# A nanobody against preprotein translocase subunit SecB

Target, SecB: MTGVSEMRLLKYKVVKTYFELNEHFQYKKEKINLEPVFKRDVAKLDDQKYEITLGISISSDHYQYAVPFNVEVIIKALFEMNDWEKVEMKTLAIDNATAILFPYLRTLLANVTMNGNVPPYMLPIMNVAMLFNEKQKETFKQ

Starting nanobody (numbered sequentially, not by an antibody scheme): DVQLQESGGGLVQAGGSLRLSCAASGSNVRFYLMGWWRQAPGKEREFVARITQTGSTLLADSVKGRFTISIDSAENTLALQMNRLKPEDTAVYYCFAENFGSYWGQGTQVTVSS

Computed backbone of the complex, before any changes:
Amino acid sequence: MTGVSEMRLLKYKVVKTYFELNEHFQYKKEKINLEPVFKRDVAKLDDQKYEITLGISISSDHYQYAVPFNVEVIIKALFEMNDWEKVEMKTLAIDNATAILFPYLRTLLANVTMNGNVPPYMLPIMNVAMLFNEKQKETFKQ
Amino acid sequence: DVQLQESGGGLVQAGGSLRLSCAASGSNVRFYLMGWWRQAPGKEREFVARITQTGSTLLADSVKGRFTISIDSAENTLALQMNRLKPEDTAVYYCFAENFGSYWGQGTQVTVSS
Repeated sequence: MTGVSEMRLLKYKVVKTYFELNEHFQYKKEKINLEPVFKRDVAKLDDQKYEITLGISISSDHYQYAVPFNVEVIIKALFEMNDWEKVEMKTLAIDNATAILFPYLRTLLANVTMNGNVPPYMLPIMNVAMLFNEKQKETFKQ
Repeated sequence: DVQLQESGGGLVQAGGSLRLSCAASGSNVRFYLMGWWRQAPGKEREFVARITQTGSTLLADSVKGRFTISIDSAENTLALQMNRLKPEDTAVYYCFAENFGSYWGQGTQVTVSS
């Protein structure tokens, strides 16, 4: 029995949306493979409050070659957890909070790309814990 | 913040091999887009290879088939295996990590003699 069910999302905000079309991009016969880069930062505000910043981008800076557009979205969320100072419980709560935020990030990215007159980019369904937590002891160093 | 320290550079004859390593501290490599860039004297820094958080790799055309990038989350290291080295590969090689910030190592010299 874990205590992670007592976690609360207090606030959520969009910190950044960025879209820039590559007007000179030359489409080829090959399918374009867009591989997003994920970003996460966690800040402890006090014993019961954590701020999670979650971002995703597609950018020519991540590739040697041009992509059809550059996009970045960043969200920030404040979570409250009752008195969870144990490392193992803190790690699990951060992963659960990330999973709670991921659909917001997915929807925002799709909307930003859709509004850029490109086919909306939909993040595939993925296991968020596998992105950040292959070995839990080492997941979030401070 | 992550701190990055490269090692494994040196002098090698053309056709030889070297393995560069980048040790990370302060955070784990799996949370970053990790990569290698290089800079030859008098030239701009150029992309060599990168590996994403999902394990997807990309190598510059000039090193494809000769270099391999890999990550070891358990040892908290990034590696670049460099085979069939050419004099044109002579440069300072920099480890690179990106999350919300960009982090660079101090570089390691690779010199390939004819």

All structures and outcomes here are computed predictions, not laboratory measurements.

## CDR2 and its neighboring loops

The first variant changes Phe31 to Lys in CDR1, and Leu58 to Tyr and Leu59 to Tyr in CDR2. It is inferior by the score to the starting design, which remains the running best. Before the change, Leu58 rests against target Tyr63 and Tyr65, while Phe31 and Leu59 only graze target Phe38 and Gln64, respectively. The variant cannot be placed reliably on the target, so contacts do not reveal which mutation is responsible.

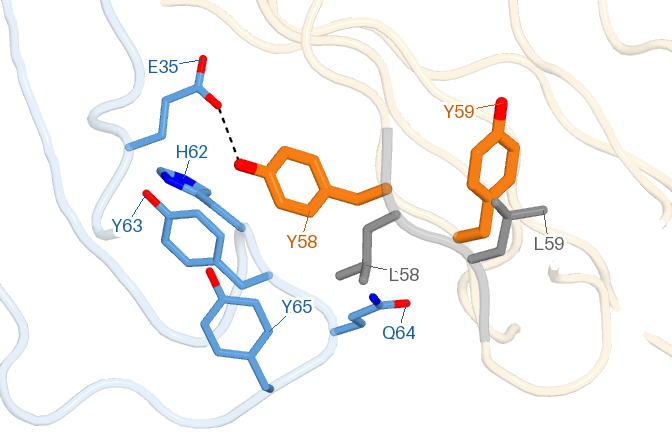
Leu58 to Tyr and Leu59 to Tyr near target Tyr63, Gln64 and Tyr65, with old side chains gray, new ones orange and target residues blue. Dashes in these pictures mark polar contacts in a single prediction; the description keeps to bonds found in a majority of the models.

Ser56 to Asn in CDR2, with Asn99 to Asp in CDR3, leaves predicted affinity about the same and is not kept. Asn56 touches target Glu35 without the serine's hydrogen bond. Asp99 makes a backbone hydrogen bond to target Lys39, replacing the asparagine's bond to the Arg40 backbone. As the pose shifts, binder Tyr32 takes over the Arg40 bond and Gln53 loses its bond to target Phe38, so gains and losses may cancel.

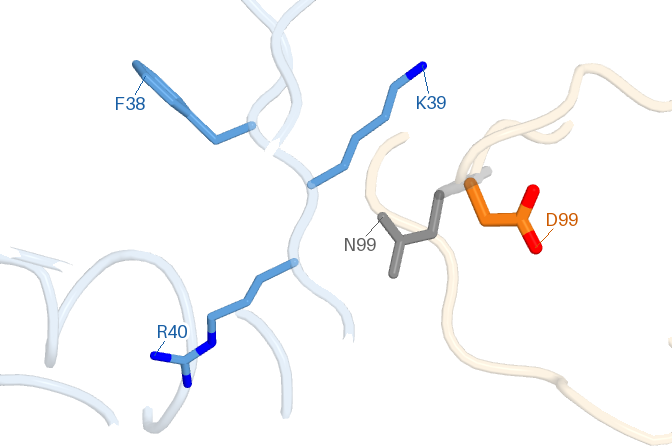
Asn99 to Asp beside target Phe38, Lys39 and Arg40.

Tyr32 to Phe in CDR1 and Thr52 to Leu in CDR2 are together expected to enhance affinity, and both enter the running best. Neither ring at position 32 has a stable target contact in this pose. Leu52, however, lies against target Glu35, which the threonine hardly reaches. Covering the glutamate's methylene groups is a plausible benefit, although the two mutations are not tested separately.

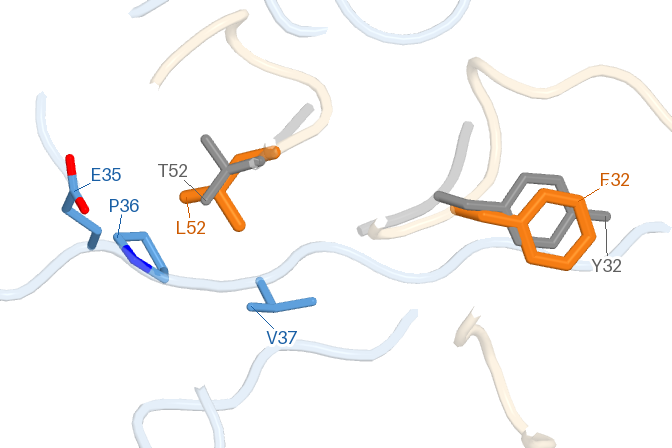
Thr52 to Leu and Tyr32 to Phe, with target Glu35, Pro36 and Val37.

## CDR1 and CDR3 along the target's strands

Within CDR1, Phe31 to Leu and Leu33 to Val come out about level by the score, and the running best stands. Leu31 keeps the contact with Phe132 in a target helix, while position 33 trades target Val37 for Tyr63. Each hydrophobic contact seems to be replaced by one of similar value.

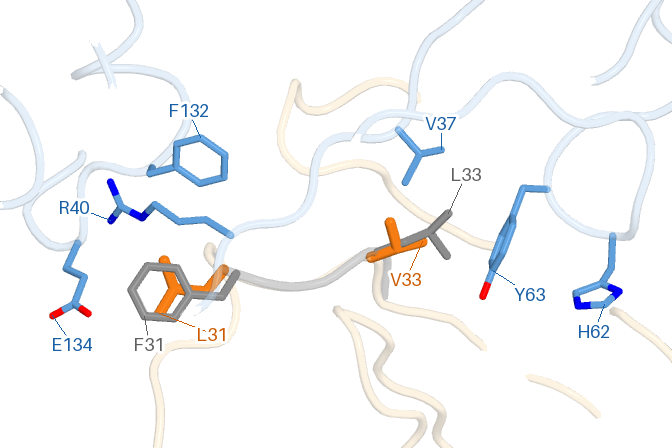
Leu33 to Val and Phe31 to Leu, with target Val37, Tyr63 and Phe132.

Glu98 to Met, in CDR3, is expected to reduce affinity and is dropped. The glutamate only brushes target Lys39, whereas methionine fits against Val37, Lys39 and His62. But the binder moves, and its Gln53 and Asn99 lose hydrogen bonds to the backbone of target Phe38 and Arg40. The added packing, including some by binder Phe32 and Trp37, apparently does not make up for losing those bonds and a negative charge near the lysine.

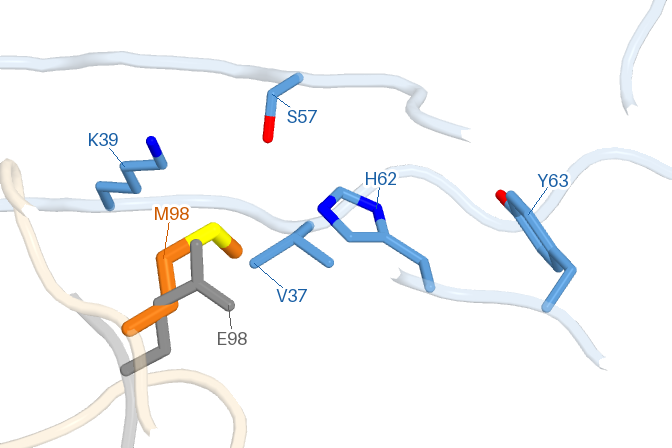
Glu98 to Met among target Val37, Lys39 and His62.

A variant combining Phe31 to Trp in CDR1 with Phe96 to Tyr and Phe100 to Gln in CDR3 is far inferior by the score and is discarded. It has no dependable pose. In the running best, Phe31 touches target Phe132, Phe96 has no consistent partner, and Phe100 lies across target Lys39, Arg40, Asp41, Thr53, Leu54, Gly55 and Ile74. Losing that ring is the likeliest cause, though the other mutations may contribute.

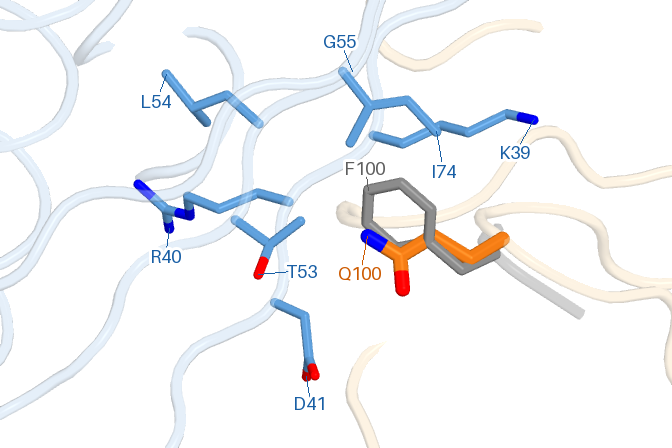
Phe100 to Gln, laid onto the earlier pose, with target Lys39, Arg40, Thr53 and Ile74.

On its own, Phe100 to Asp is expected to reduce affinity greatly, so the phenylalanine stays. Again no reliable pose emerges, and this time position 100 alone is responsible. A short, charged side chain probably cannot cover the strand surface as a flat ring does, and it would bring a negative charge close to target Asp41.

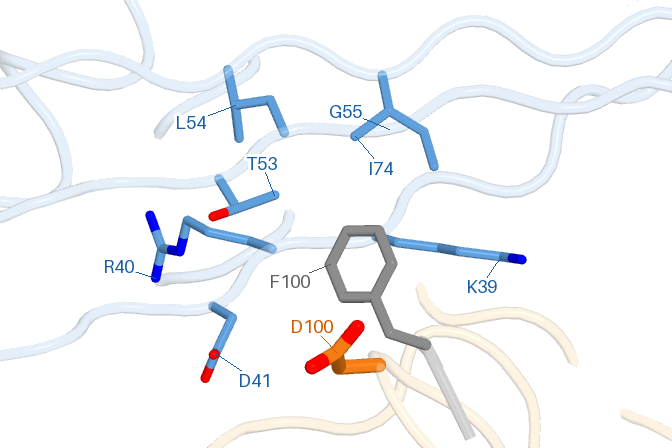
Phe100 to Asp, laid onto the earlier pose, with target Lys39, Asp41, Thr53 and Ile74.

Phe31 to Ile is superior by the score and becomes part of the running best. Position 31 leaves target Phe132 for Phe140, and the binder settles differently. Its Phe32 now lies on target Lys39 and Arg40, and framework Trp37 hydrogen bonds to the backbone of target Asp61. In exchange, Leu33 lets go of target Val37, and Asn99 loses its packing on target Lys39 and its bond to Arg40. Since leucine at 31 stays on Phe132, isoleucine's branching near the backbone may matter more than hydrophobicity alone.

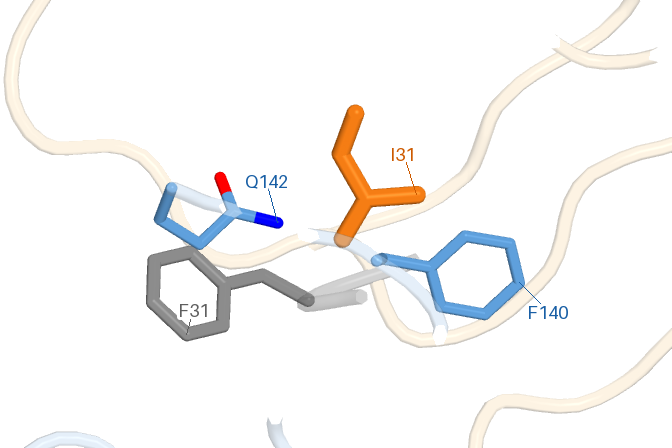
Phe31 to Ile near target Phe140 and Gln142, with the old binder laid onto the new pose.

Changing Ile31 to Met and Phe32 to Arg gives a variant far inferior by the score, and neither is retained. Met31 returns to target Phe132. Arg32 gives up the ring's contacts with target Lys39 and Arg40 and only skims Phe38 and Phe132, while binder Trp37 and Phe47 separate from target Asp61 and His62. Arginine may be repelled by the two basic residues, but its effect cannot be separated from the loss of Ile31.

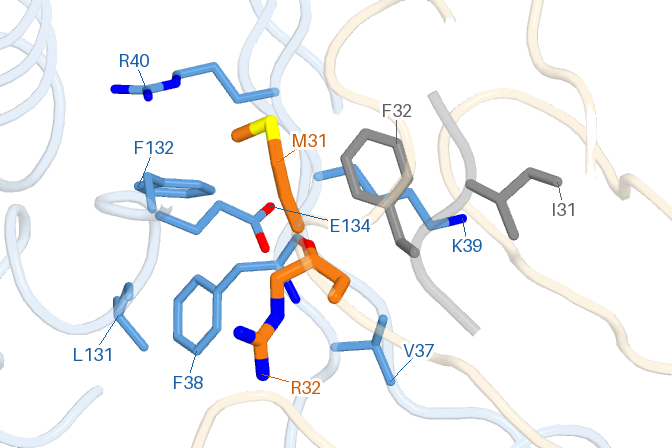
Phe32 to Arg and Ile31 to Met, with target Lys39, Arg40 and Phe132.

## Around target Glu35, His62 and Phe132

In CDR2, Arg50 to Lys with Thr54 to Leu is expected to reduce affinity, leaving the running best unchanged. Arg50 forms a salt bridge with target Glu35, whereas Lys50 turns to the backbone of target Asp61 and His62. Leu54 gains packing on target Glu35 and Leu131, where threonine offers little, but the pose shifts and binder Trp37 and Phe47 again lose contacts. The salt bridge and framework contacts may be worth more than their replacements.

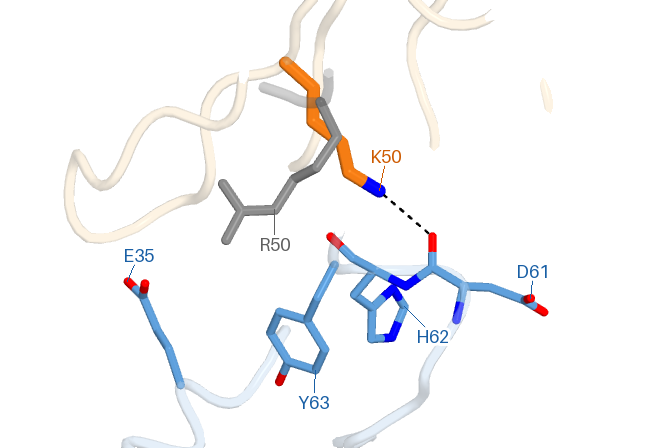
Arg50 to Lys with target Glu35, Asp61 and His62.

Ile31 to Leu and Leu58 to Ile, taken together, are inferior by the score and are set aside. Ile58 keeps target Tyr63 and adds Gln64, but Leu31 moves from target Phe140 to Phe132, and binder Phe32 comes off target Lys39 and Arg40. New hydrogen bonds from binder Arg50 and Thr54 evidently do not compensate. Both mutations exchange isomers, which points to the importance of side-chain shape.

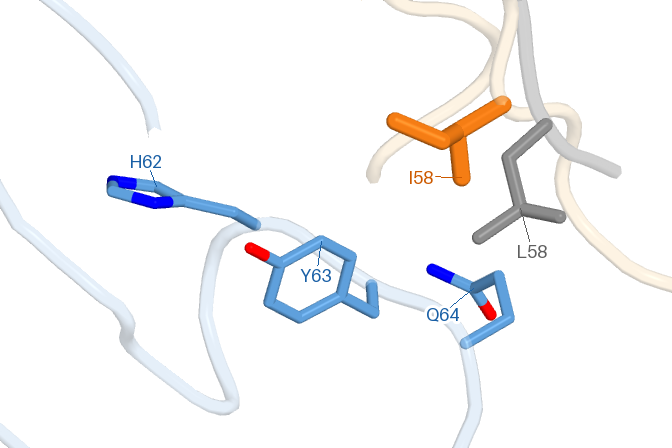
Leu58 to Ile beside target His62, Tyr63 and Gln64.

The CDR1 pair Phe32 to Gln and Leu33 to His is expected to reduce affinity sharply and is not adopted. Position 32 leaves target Lys39 and Arg40 for Phe132, and position 33 leaves target His62 for Val37. Framework contacts with target Asp61 and His62 also disappear. These more polar side chains seem unable to hold the loop where the hydrophobic pair holds it.

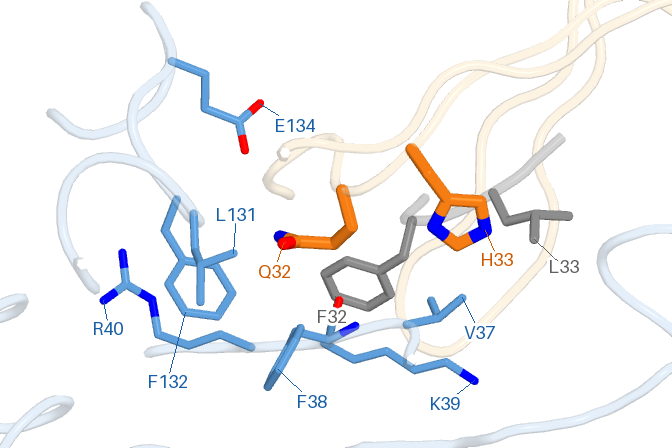
Phe32 to Gln and Leu33 to His, with target Val37, Lys39, Arg40 and Phe132.

## The target's C-terminal region and the surface from Lys39 to Asp61

Gln53 to Asn and Thr57 to Ile in CDR2, with Ser102 to Lys in CDR3, make a variant that is superior by the score, and all three carry forward. Asn53 keeps a backbone hydrogen bond to target Thr139, bonds to the backbone of Leu131 instead of Phe38, and gives up Phe140. Lys102, unlike the serine, reaches the target, forming a hydrogen bond with Ser59 and a salt bridge with Asp61. Position 57 has no lasting contact either way. The new charge pair is an appealing explanation, but no variant isolates it.

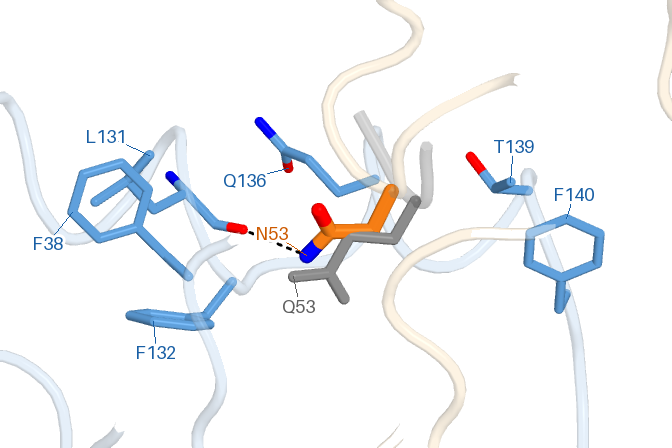
Gln53 to Asn among target Phe38, Leu131, Thr139 and Phe140.

Binder Asn53 to Thr makes no appreciable difference by the score, so asparagine remains. Threonine replaces the hydrogen bonds to target Leu131 and Thr139 with packing against Phe140, and binder Phe100 loses touch with target Asp41. This site appears to accept either polar bonding or modest packing.

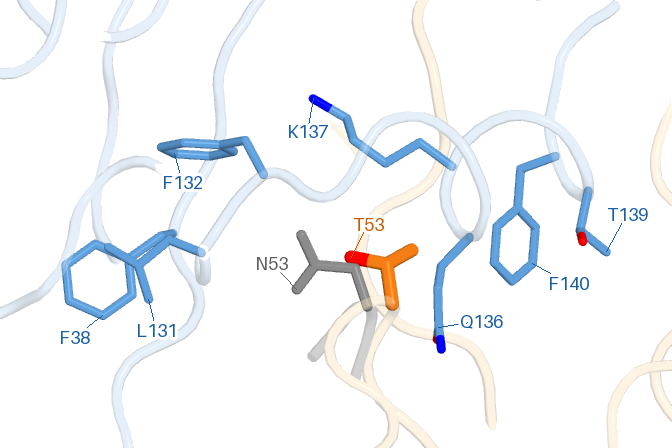
Asn53 to Thr with target Leu131, Thr139 and Phe140.

Leu33 to Arg, Leu52 to Met and Lys102 to Ser, one in each CDR, are expected to reduce affinity substantially and are rejected. In the running best, Leu33 meets target Val37 and His62, Leu52 covers target Glu35, and Lys102 bonds to target Ser59 and Asp61. Putting a charge against valine while removing a salt bridge could be costly, but without a trustworthy pose for the variant this is conjecture.

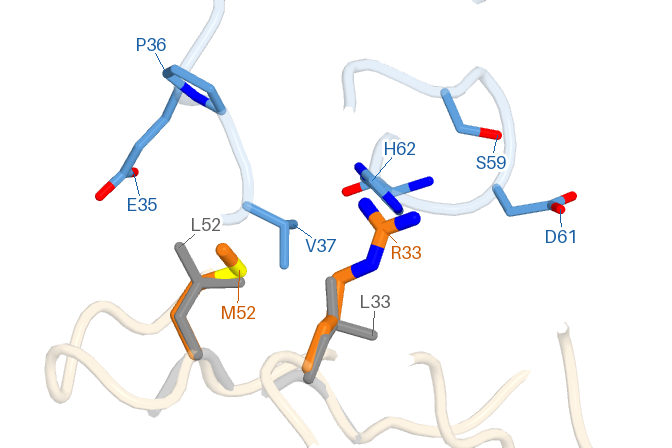
Leu52 to Met and Leu33 to Arg, laid onto the earlier pose, with target Glu35, Val37 and His62.

The single mutation Glu98 to Tyr is far inferior by the score, and glutamate is kept. By now Glu98 forms a salt bridge with target Lys39 and hydrogen bonds with Ser57 and His62, despite the like charge of target Glu72 nearby. Tyrosine lies against target Val37, Lys39 and His62 and hydrogen bonds to Lys39 and Ser57, but cannot pair charges. Binder Leu33, Phe47 and Phe96 each lose a contact too. As with methionine, more packing seems a poor substitute for the carboxylate.

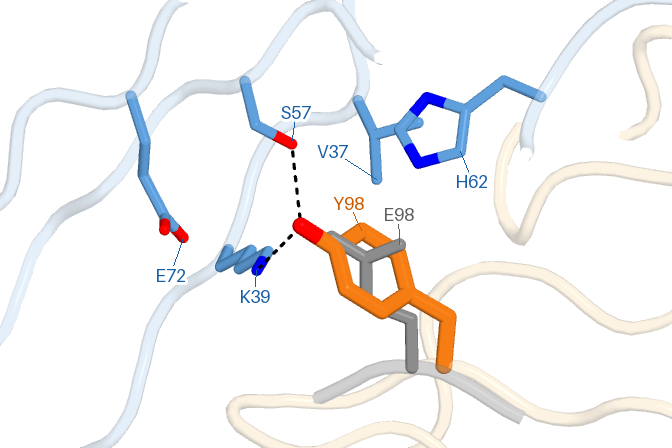
Glu98 to Tyr among target Lys39, Ser57, His62 and Glu72.

With Arg30 to Phe in CDR1, plus Phe96 to Arg and Lys102 to Tyr in CDR3, the variant is expected to reduce affinity greatly, and the running best holds. Phe30 exchanges a hydrogen bond to the target Phe132 backbone for packing on Lys39, Arg40, Phe132 and Lys137, while binder Phe32 loses the first two of these. Arg96 and Tyr102 scarcely reach target Asp61, so both the packing and the salt bridge there are gone. Competition between the CDR1 rings and a looser hold on Asp61 may both contribute.

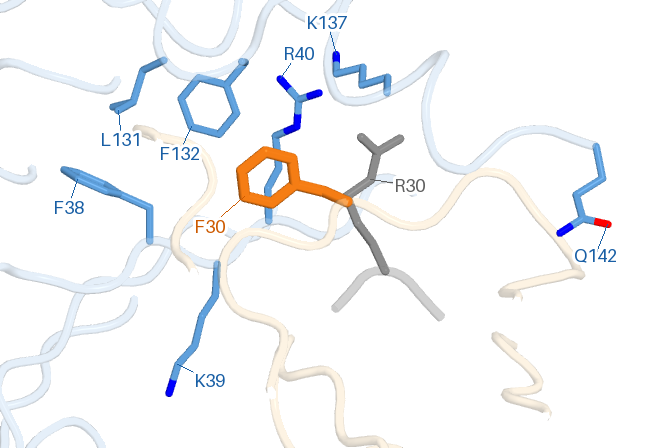
Arg30 to Phe with target Lys39, Arg40, Phe132 and Lys137.

Phe32 to Tyr, Leu52 to Ala and Asn53 to Gln are jointly far inferior by the score and are not taken up. Tyr32 retains the ring's contacts with target Phe38, Lys39 and Arg40 and adds a hydrogen bond to the Arg40 backbone. Ala52 loses target Glu35, and Gln53 swaps the bond to target Leu131 for contact with Phe140. Shortening Leu52 is a reasonable suspect, though the contacts do not fully explain so large a drop.

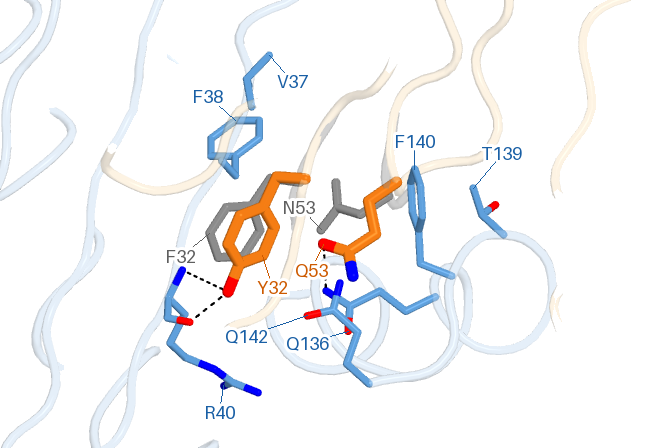
Phe32 to Tyr and Asn53 to Gln, with target Phe38, Arg40, Thr139 and Phe140.

## The whole interface

The best design overall carries Phe31 to Ile, Tyr32 to Phe, Thr52 to Leu, Gln53 to Asn, Thr57 to Ile and Ser102 to Lys. It is far superior to the starting design by the score, and its interface is predicted with confidence.

Final nanobody: DVQLQESGGGLVQAGGSLRLSCAASGSNVRIFLMGWWRQAPGKEREFVARILNTGSILLADSVKGRFTISIDSAENTLALQMNRLKPEDTAVYYCFAENFGKYWGQGTQVTVSS

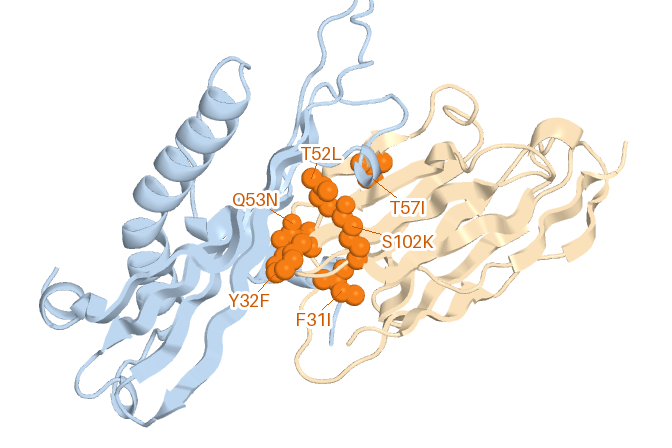
The final complex, with the target pale blue, the binder pale orange and side chains that differ from the start as orange spheres.

Along the target strand from Val37 to Asp41, the predictions favor two binder rings: Phe100, which also reaches target Thr53 and Ile74, and Phe32. Beside them they favor an aliphatic residue at 33 and isoleucine at 31, facing target Phe140. Single mutations support Phe100 and Ile31 directly, while the preferences at 32 and 33 are inferred from combined changes.

Around this packing, the predictions favor complementary charges: binder Glu98 with target Lys39, Arg50 with target Glu35, and Lys102 with target Asp61. Of these, only Glu98 is tested alone. Leucine appears to suit position 52, and position 53 takes asparagine or threonine about equally well.

The changes to avoid, by these predictions, are polar or charged replacements for the hydrophobic residues at 31 to 33 and 100, bulky neutral residues at 98, and mutations that pull framework Trp37 and Phe47 away from target Asp61 and His62. Extra packing at one position tends not to improve predicted affinity when it costs a salt bridge or displaces neighboring contacts.